Mutating a nanobody against a bacterial YjdM C-terminal domain

The surface that this nanobody covered on its target, a bacterial YjdM C-terminal domain-containing protein, comprised a lysine-rich loop, an acidic loop, a strand with nearby hydrophobic side chains, and a short helical stretch. All structures and binding effects described here were computed, not measured.

Target sequence: MWKDAHGNVLQDGDTVTLIKDLKVKGSSSVLKVGTKVKNIRLVEGDHDIDCRIDGFGSMQLKSEFVKKV

Starting nanobody: QVQLVESGGGLVQAGDSLRLACAASGITDSIEYMGWFRQAPGKEREYIARILRSTGNTYYADSVKGRYTISRDNAKNTAYLQMNSLKPEDTANYYCAAENPYVYPSGGSPFDYWGQGTQVTVSS

Modelled complex:
């Protein structure tokens, strides 16, 4: 069961926002707190969320760095 | 600059328990997750557990779920792996890993820091 930073249950297709600035690994870019990420896909393994982010493409992150909108 | 040092490995018999520790030192305030991998001879490295330092939330691979427990002591910058009901197939080199908070490209890895490993050998 995947939960956001506040304990809310996440589901495929949800929209979330970042709760902190996250560095894009391998880049000088930073995604700012409050950045929206739509239509997430939840996965098992060493990350929780597959998503697409405009300007960056297919990306991965942990569910504990987001909150459900 | 983070160094990770594992300890607690050794030779035990099937059915025994063992507790591994991973102590982090250096500039540790950006570390959000600590986790464990293992690699048996001739096999690929297997991700087995992680813990979020701020909340204590955990993840376990199916291969160890119910038998292993990860925990942390943030005051000591240390993660622990309690391994119960050990089997010969748990024999492996166990590696601690740590990660900064990233978003990262699909197919990439979040882990920045690795320990040298500690050997666990389970005899039948």
């Amino acid at each position: 069961m995947w939960k956001d930073a506040h304990g809310n249950v996440l589901q495929d297709g949800d929209t979330v926002t970042l709760i902190k600035d996250l560095k894009v690994k391998g880049s000088s870019s930073v995604l700012k707190v409050g950045t929206k990420v739509k239509n997430i896909r939840l996965v098992e393994g060493d990350h929780d969320i597959d998503c697409r982010i405009d300007g960056f493409g297919s990306m991965q992150l942990k569910s504990e760095f987001v909150k459900k909108v | 600059q983070v160094q990770l040092v594992e300890s607690g490995g050794g030779l035990v018999q099937a059915g025994d328990s063992l507790r591994l520790a991973c102590a982090a030192s250096g500039i540790t305030d950006s570390i959000e997750y600590m986790g464990w991998f293992r690699q048996a001879p001739g096999k690929e490295r297997e991700y087995i557990a992680r813990i979020l330092r701020s909340t204590g939330n955990t993840y376990y691979a199916d291969s160890v779920k119910g038998r292993y427990t990860i925990s942390r002591d943030n005051a000591k910058n240390t993660a622990y792996l309690q391994m119960n009901s050990l089997k010969p197939e748990d024999t492996a080199n166990y590696y601690c890993a740590a990660e900064n908070p990233y978003v990262y490209p699909s197919g990439g890895s979040p882990f920045d820091y690795w320990g040298q490993g500690t050997q666990v050998t389970v005899s039948s």

Residues are numbered sequentially along each chain, without an antibody numbering scheme. In the starting model, the binder's CDR3 made backbone hydrogen bonds with target K23, K25, S58 and Q60. CDR1 lay against target K20, K62, E64 and F65, while CDR2 reached G45, D48, K62 and E64. All mutations were in the binder, and each candidate was built from and compared with the running best, initially the starting nanobody.

1. S106->G and D112->I, both in CDR3, gave a large predicted loss. S106 had rested on target S58 and Q60 and hydrogen-bonded to the S58 backbone, while D112 had formed a salt bridge with target K25. No reliable complex emerged. Glycine may have loosened the loop, and isoleucine could not supply the charge, but their effects were inseparable.

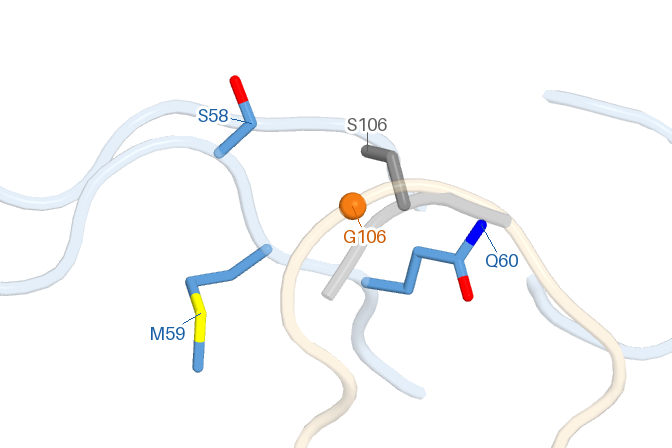
Binder S106->G beside target S58, M59 and Q60, with the old side chain in gray, the new in orange and target residues in blue. The close-ups each come from a single predicted structure, whose polar contacts are dashed; the discussion ignores those that don't recur across predictions.

2. E32->Q in CDR1 with R50->K in CDR2 was predicted to be deleterious. E32 had paired with target K20, and R50 had bound target D48 and the G45 backbone. The placement of the candidate was uncertain. Glutamine removed a charge, whereas lysine kept one but lacked arginine's broad hydrogen-bonding group; either change could have mattered.

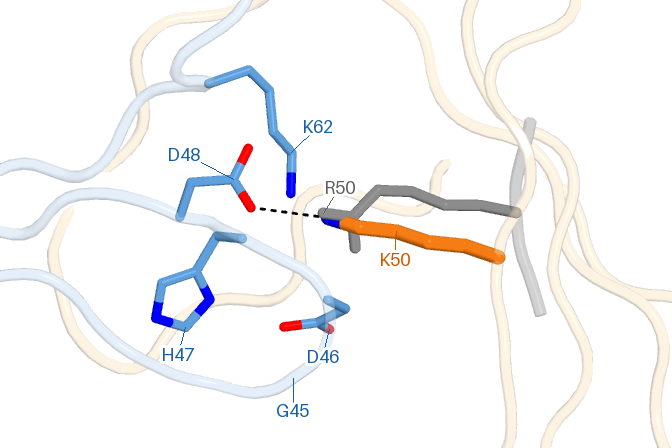
Binder R50->K near target G45, D46, D48 and K62.

3. Combining Y33->I in CDR1 with V103->I in CDR3 produced a predicted loss. Y33 had lain against target K62 and F65 and hydrogen-bonded to E64. V103 had nestled among target V24, L31, M59 and L61. One mutation removed a ring and hydroxyl and the other added bulk, but without a dependable model neither could be singled out.

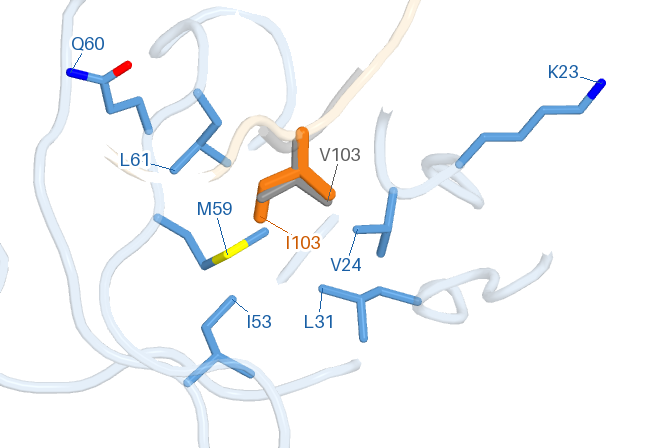
Binder V103->I among target V24, L31, M59 and L61.

4. Y59->D in CDR2 and S109->V in CDR3 were together predicted to be deleterious. Y59 had covered target G45, and S109 had made a backbone hydrogen bond with target K25. The binding mode was unresolved. Aspartate may have been repelled by the acidic loop, or branched valine may have distorted CDR3.

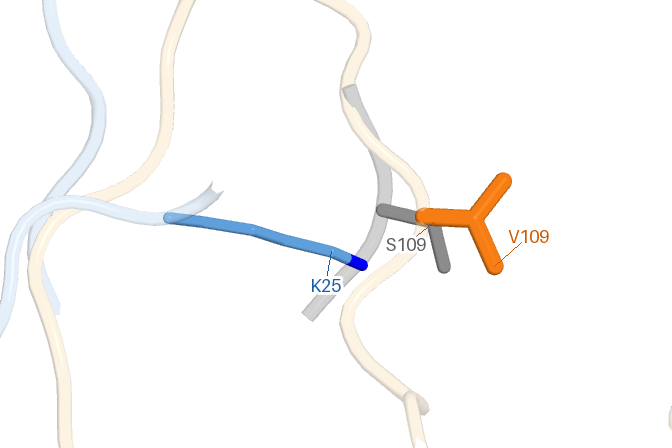
Binder S109->V beside target K25.

5. The CDR3 pair Y104->M and S106->T was predicted to be neutral. Methionine preserved tyrosine's packing against target K25 and Q60 and its backbone hydrogen bond to Q60, suggesting that the ring was dispensable. Threonine kept the backbone bond to target S58 and bonded to the M59 backbone, but left Q60. The running best was unchanged.

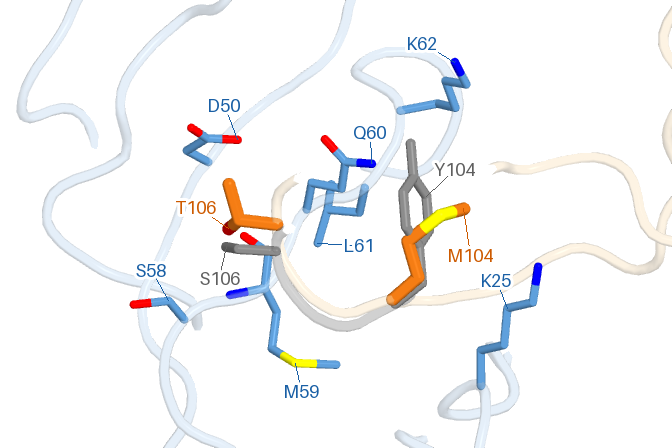
Binder Y104->M and S106->T near target K25, S58, M59 and Q60.

6. V103->I with G108->Q, both in CDR3, yielded a predicted gain. Isoleucine retained valine's hydrophobic contacts and its backbone bonds to target K23 and K25, and also reached L22. Q108 only grazed the target, so fuller packing at 103 was the likelier explanation, although it was not isolated. The result also cast suspicion on Y33->I in candidate 3. Both mutations entered the running best.

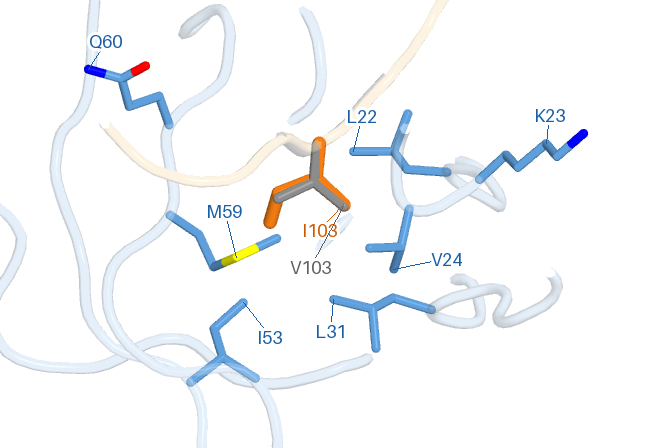
Binder V103->I among target L22, V24, L31 and M59.

7. Y104->W and P110->D in CDR3 caused a large predicted loss. Y104 had lain against target K25 and Q60, and P110 against target D46. The complex could not be modelled convincingly. Tryptophan may have been too bulky, while aspartate removed proline's rigidity and probably brought like charges together.

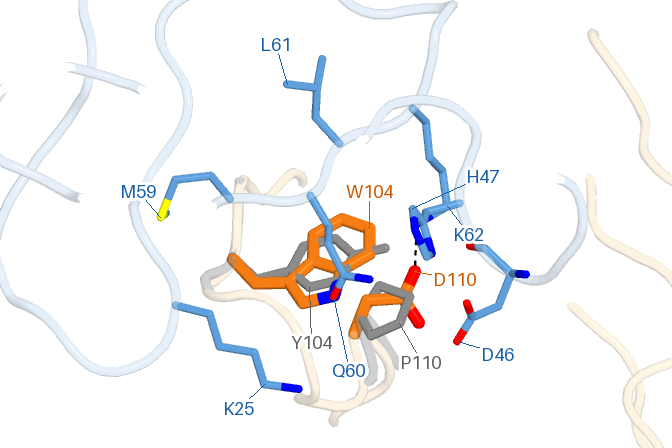
Binder Y104->W and P110->D near target K25, D46 and Q60.

8. Y102->E with Y104->N, again in CDR3, was predicted to be strongly deleterious. The tyrosines had packed against target K23 and K25, and K25 and Q60, respectively. Glutamate might seem suited to lysines, but a lysine's hydrocarbon stem also offers a surface for a ring. Losing such packing may explain why no clear binding mode was found.

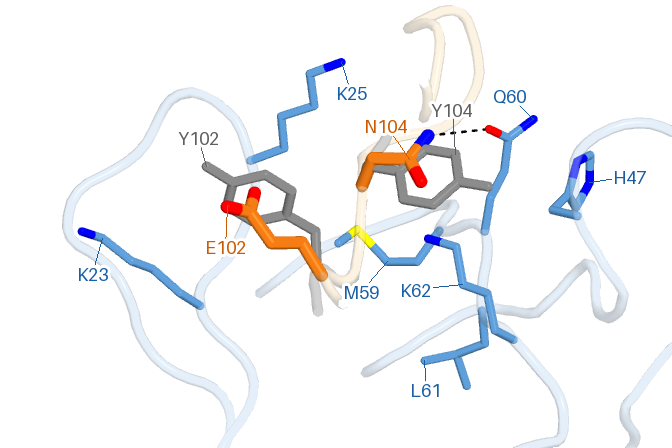
Binder Y102->E and Y104->N near target K23, K25 and Q60.

9. Y33->E in CDR1 and P101->K in CDR3 led to a predicted loss. Both original residues had touched target F65, and the new contacts were uncertain. Charged groups probably suited this aromatic surface poorly, and glutamate may also have been repelled by target E64.

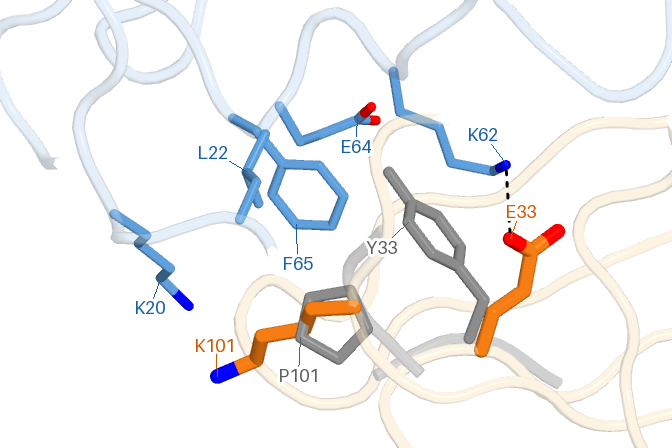
Binder Y33->E and P101->K around target K62, E64 and F65.

10. For Y104->T and G107->N in CDR3, the predicted effect was neutral. Threonine still touched target K25 and kept the backbone bond to Q60, though it no longer packed against that residue. N107, replacing a glycine that had brushed Q60, made no consistent contact. Position 104 again seemed able to do without a ring, but neither mutation was retained.

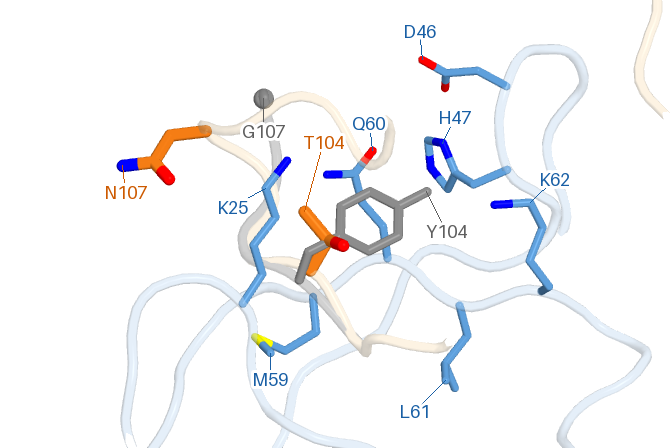
Binder Y104->T and G107->N near target K25 and Q60.

11. S106->R with F111->Y in CDR3 was predicted to be beneficial. Arginine gave up serine's contacts with target S58 and Q60 for a salt bridge to target D50, despite approaching the positive R41. Where phenylalanine had scarcely reached target D46, tyrosine packed against it and formed a hydrogen bond. Either new interaction with an aspartate could have helped, and both mutations were carried forward.

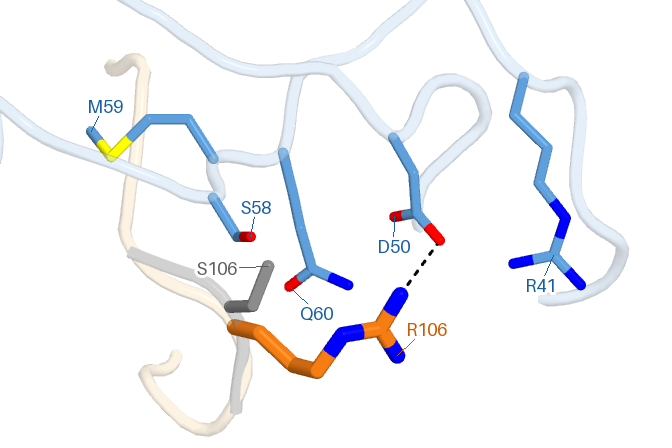
Binder S106->R near target R41, D50, S58 and Q60.

12. Y33->I in CDR1 with the CDR3 reversion R106->S resulted in a predicted loss. Isoleucine still contacted target K62 and F65, but binder N57 and Y59 lost their hydrogen bonds to target E64. Serine recovered its contacts with target S58 and Q60 at the expense of the D50 salt bridge. Weakening at either site was plausible.

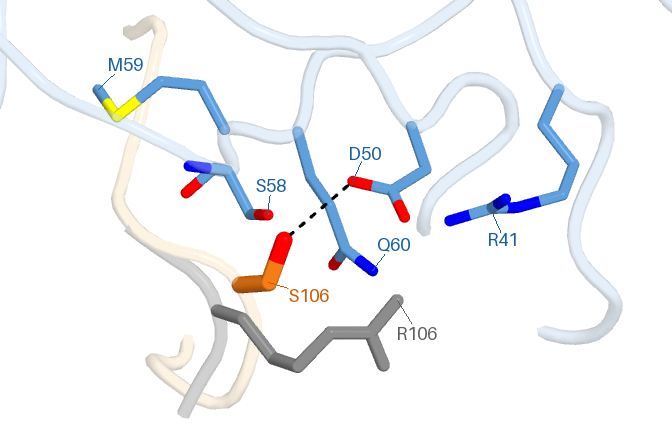
Binder R106->S near target R41, D50, S58 and Q60.

13. The CDR2 mutations R50->Q and N57->V brought a large predicted loss. In the running best, R50 formed salt bridges with target D46 and D48, and N57 hydrogen-bonded to target E64. Neither replacement could reproduce those interactions, which may be why the nanobody could not be placed reliably.

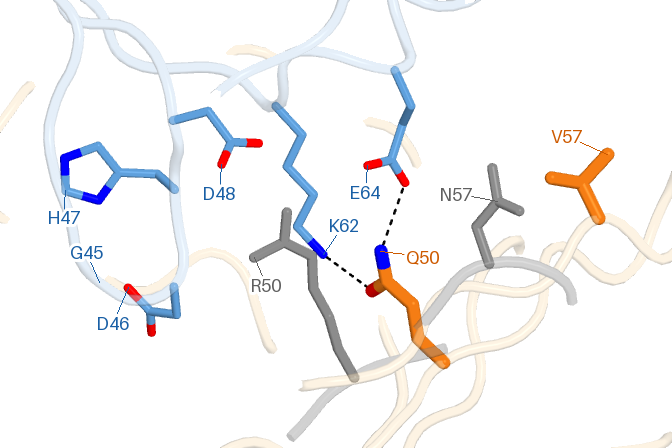
Binder R50->Q and N57->V near target D46, D48 and E64.

14. N57->K in CDR2 with R106->K in CDR3 was predicted to be strongly deleterious. K57 lost asparagine's bond to target E64 and found no stable partner. K106 settled against target S58 and Q60 instead of pairing with D50. Binder Y111 also lost its hydrogen bond to target D46. Positive charge alone evidently did not guarantee a salt bridge at either mutated site.

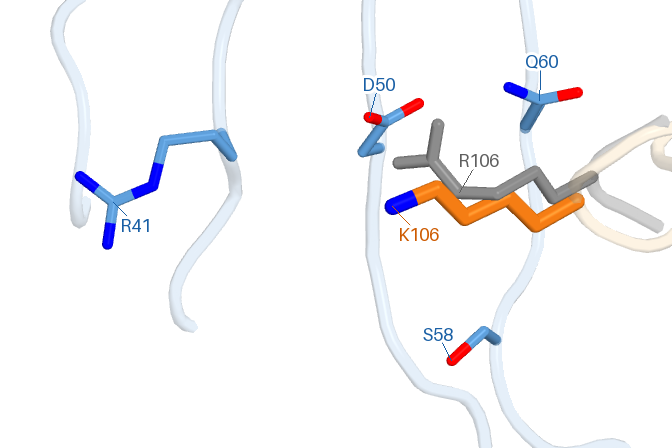
Binder R106->K near target R41, D50, S58 and Q60.

15. R50->D in CDR2 and R106->P in CDR3 incurred a large predicted loss. Both arginines had paired with target aspartates, and no trustworthy complex was obtained without them. The reversed charge probably repelled target D46 and D48, while proline could not pair with target D50 and may have strained the loop.

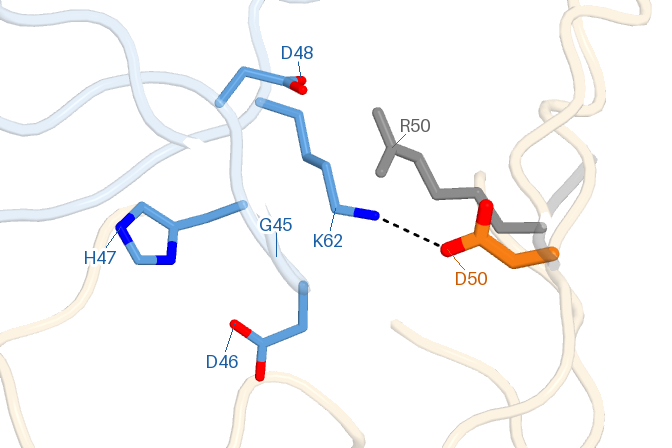
Binder R50->D beside target D46, D48 and K62.

16. Y33->L in CDR1 with Y104->D in CDR3 was predicted to be strongly deleterious. Y33 had packed against target K62 and F65, and Y104 against Q60. The new arrangement was unresolved. Leucine may have fitted less well than the flat ring, or aspartate may have been unfavorable so near the acidic loop.

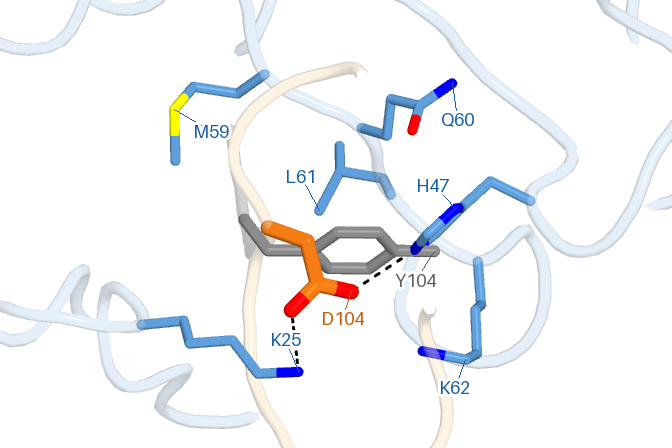
Binder Y104->D near target K25, H47 and Q60.

17. E32->I in CDR1 with Y59->K in CDR2 gave a predicted gain. Isoleucine kept the contact with target F65 but surrendered the K20 salt bridge, which thus appeared dispensable. Lysine exchanged tyrosine's contacts with target E64 for a salt bridge to D48 and a hydrogen bond to the G45 backbone. Better charge matching was a plausible cause, although a nonpolar neighbor for F65 may also have helped. Both mutations were kept.

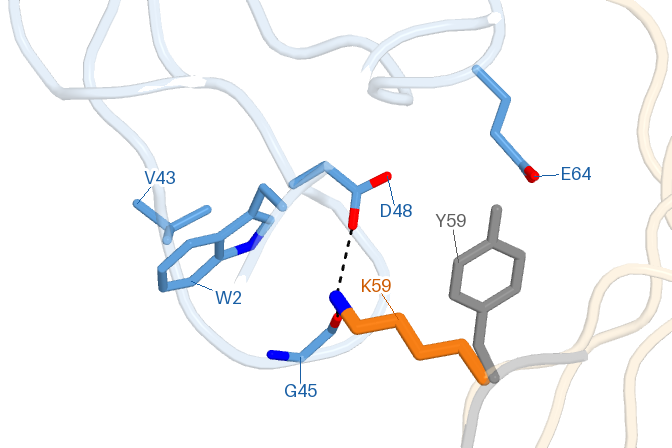
Binder Y59->K near target G45, D48 and E64.

Candidate 17 was the best overall, with a confidently modelled interface and a large predicted gain over the start. It carried E32->I, Y59->K, V103->I, S106->R, G108->Q and F111->Y.

Final nanobody: QVQLVESGGGLVQAGDSLRLACAASGITDSIIYMGWFRQAPGKEREYIARILRSTGNTKYADSVKGRYTISRDNAKNTAYLQMNSLKPEDTANYYCAAENPYIYPRGQSPYDYWGQGTQVTVSS

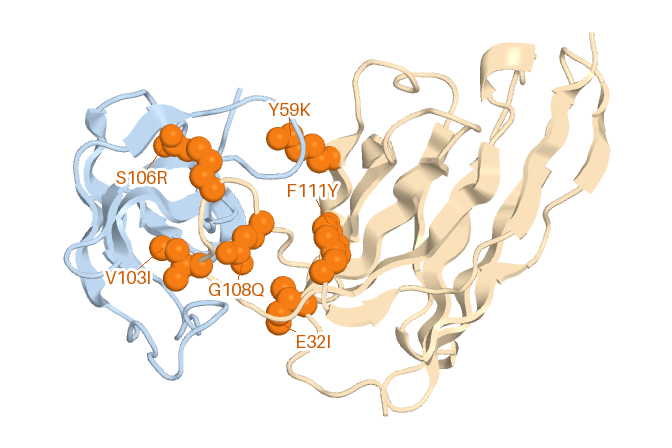
The final complex, with the target in pale blue, the binder in pale orange and side chains differing from the start as orange spheres.

Because mutations came in pairs, preferences at single positions remained inferences. The predictions favored a CDR3 that hydrogen-bonded to the backbone of target K23, K25 and Q60, with isoleucine at binder position 103 filling the hydrophobic patch of target L22, V24, L31, I53, M59 and L61. Binder Y102 and D112 supplied packing and negative charge for the lysine-rich loop. Position 104 accepted tyrosine, methionine or threonine, whereas candidates with tryptophan, asparagine or aspartate there fared poorly.

The target's aspartates were best matched by positive charges and hydrogen-bond donors: binder R50 for D46 and D48, K59 for D48, Y111 for D46, and R106 for target D50. Near the helix, the predictions favored binder I32, Y33 and P101 against target F65, with N57 bonding to E64 and E99 pairing with K62. They argued against placing acidic residues beside the acidic loop, replacing binder Y33, R50 or N57, and treating lysine as interchangeable with arginine.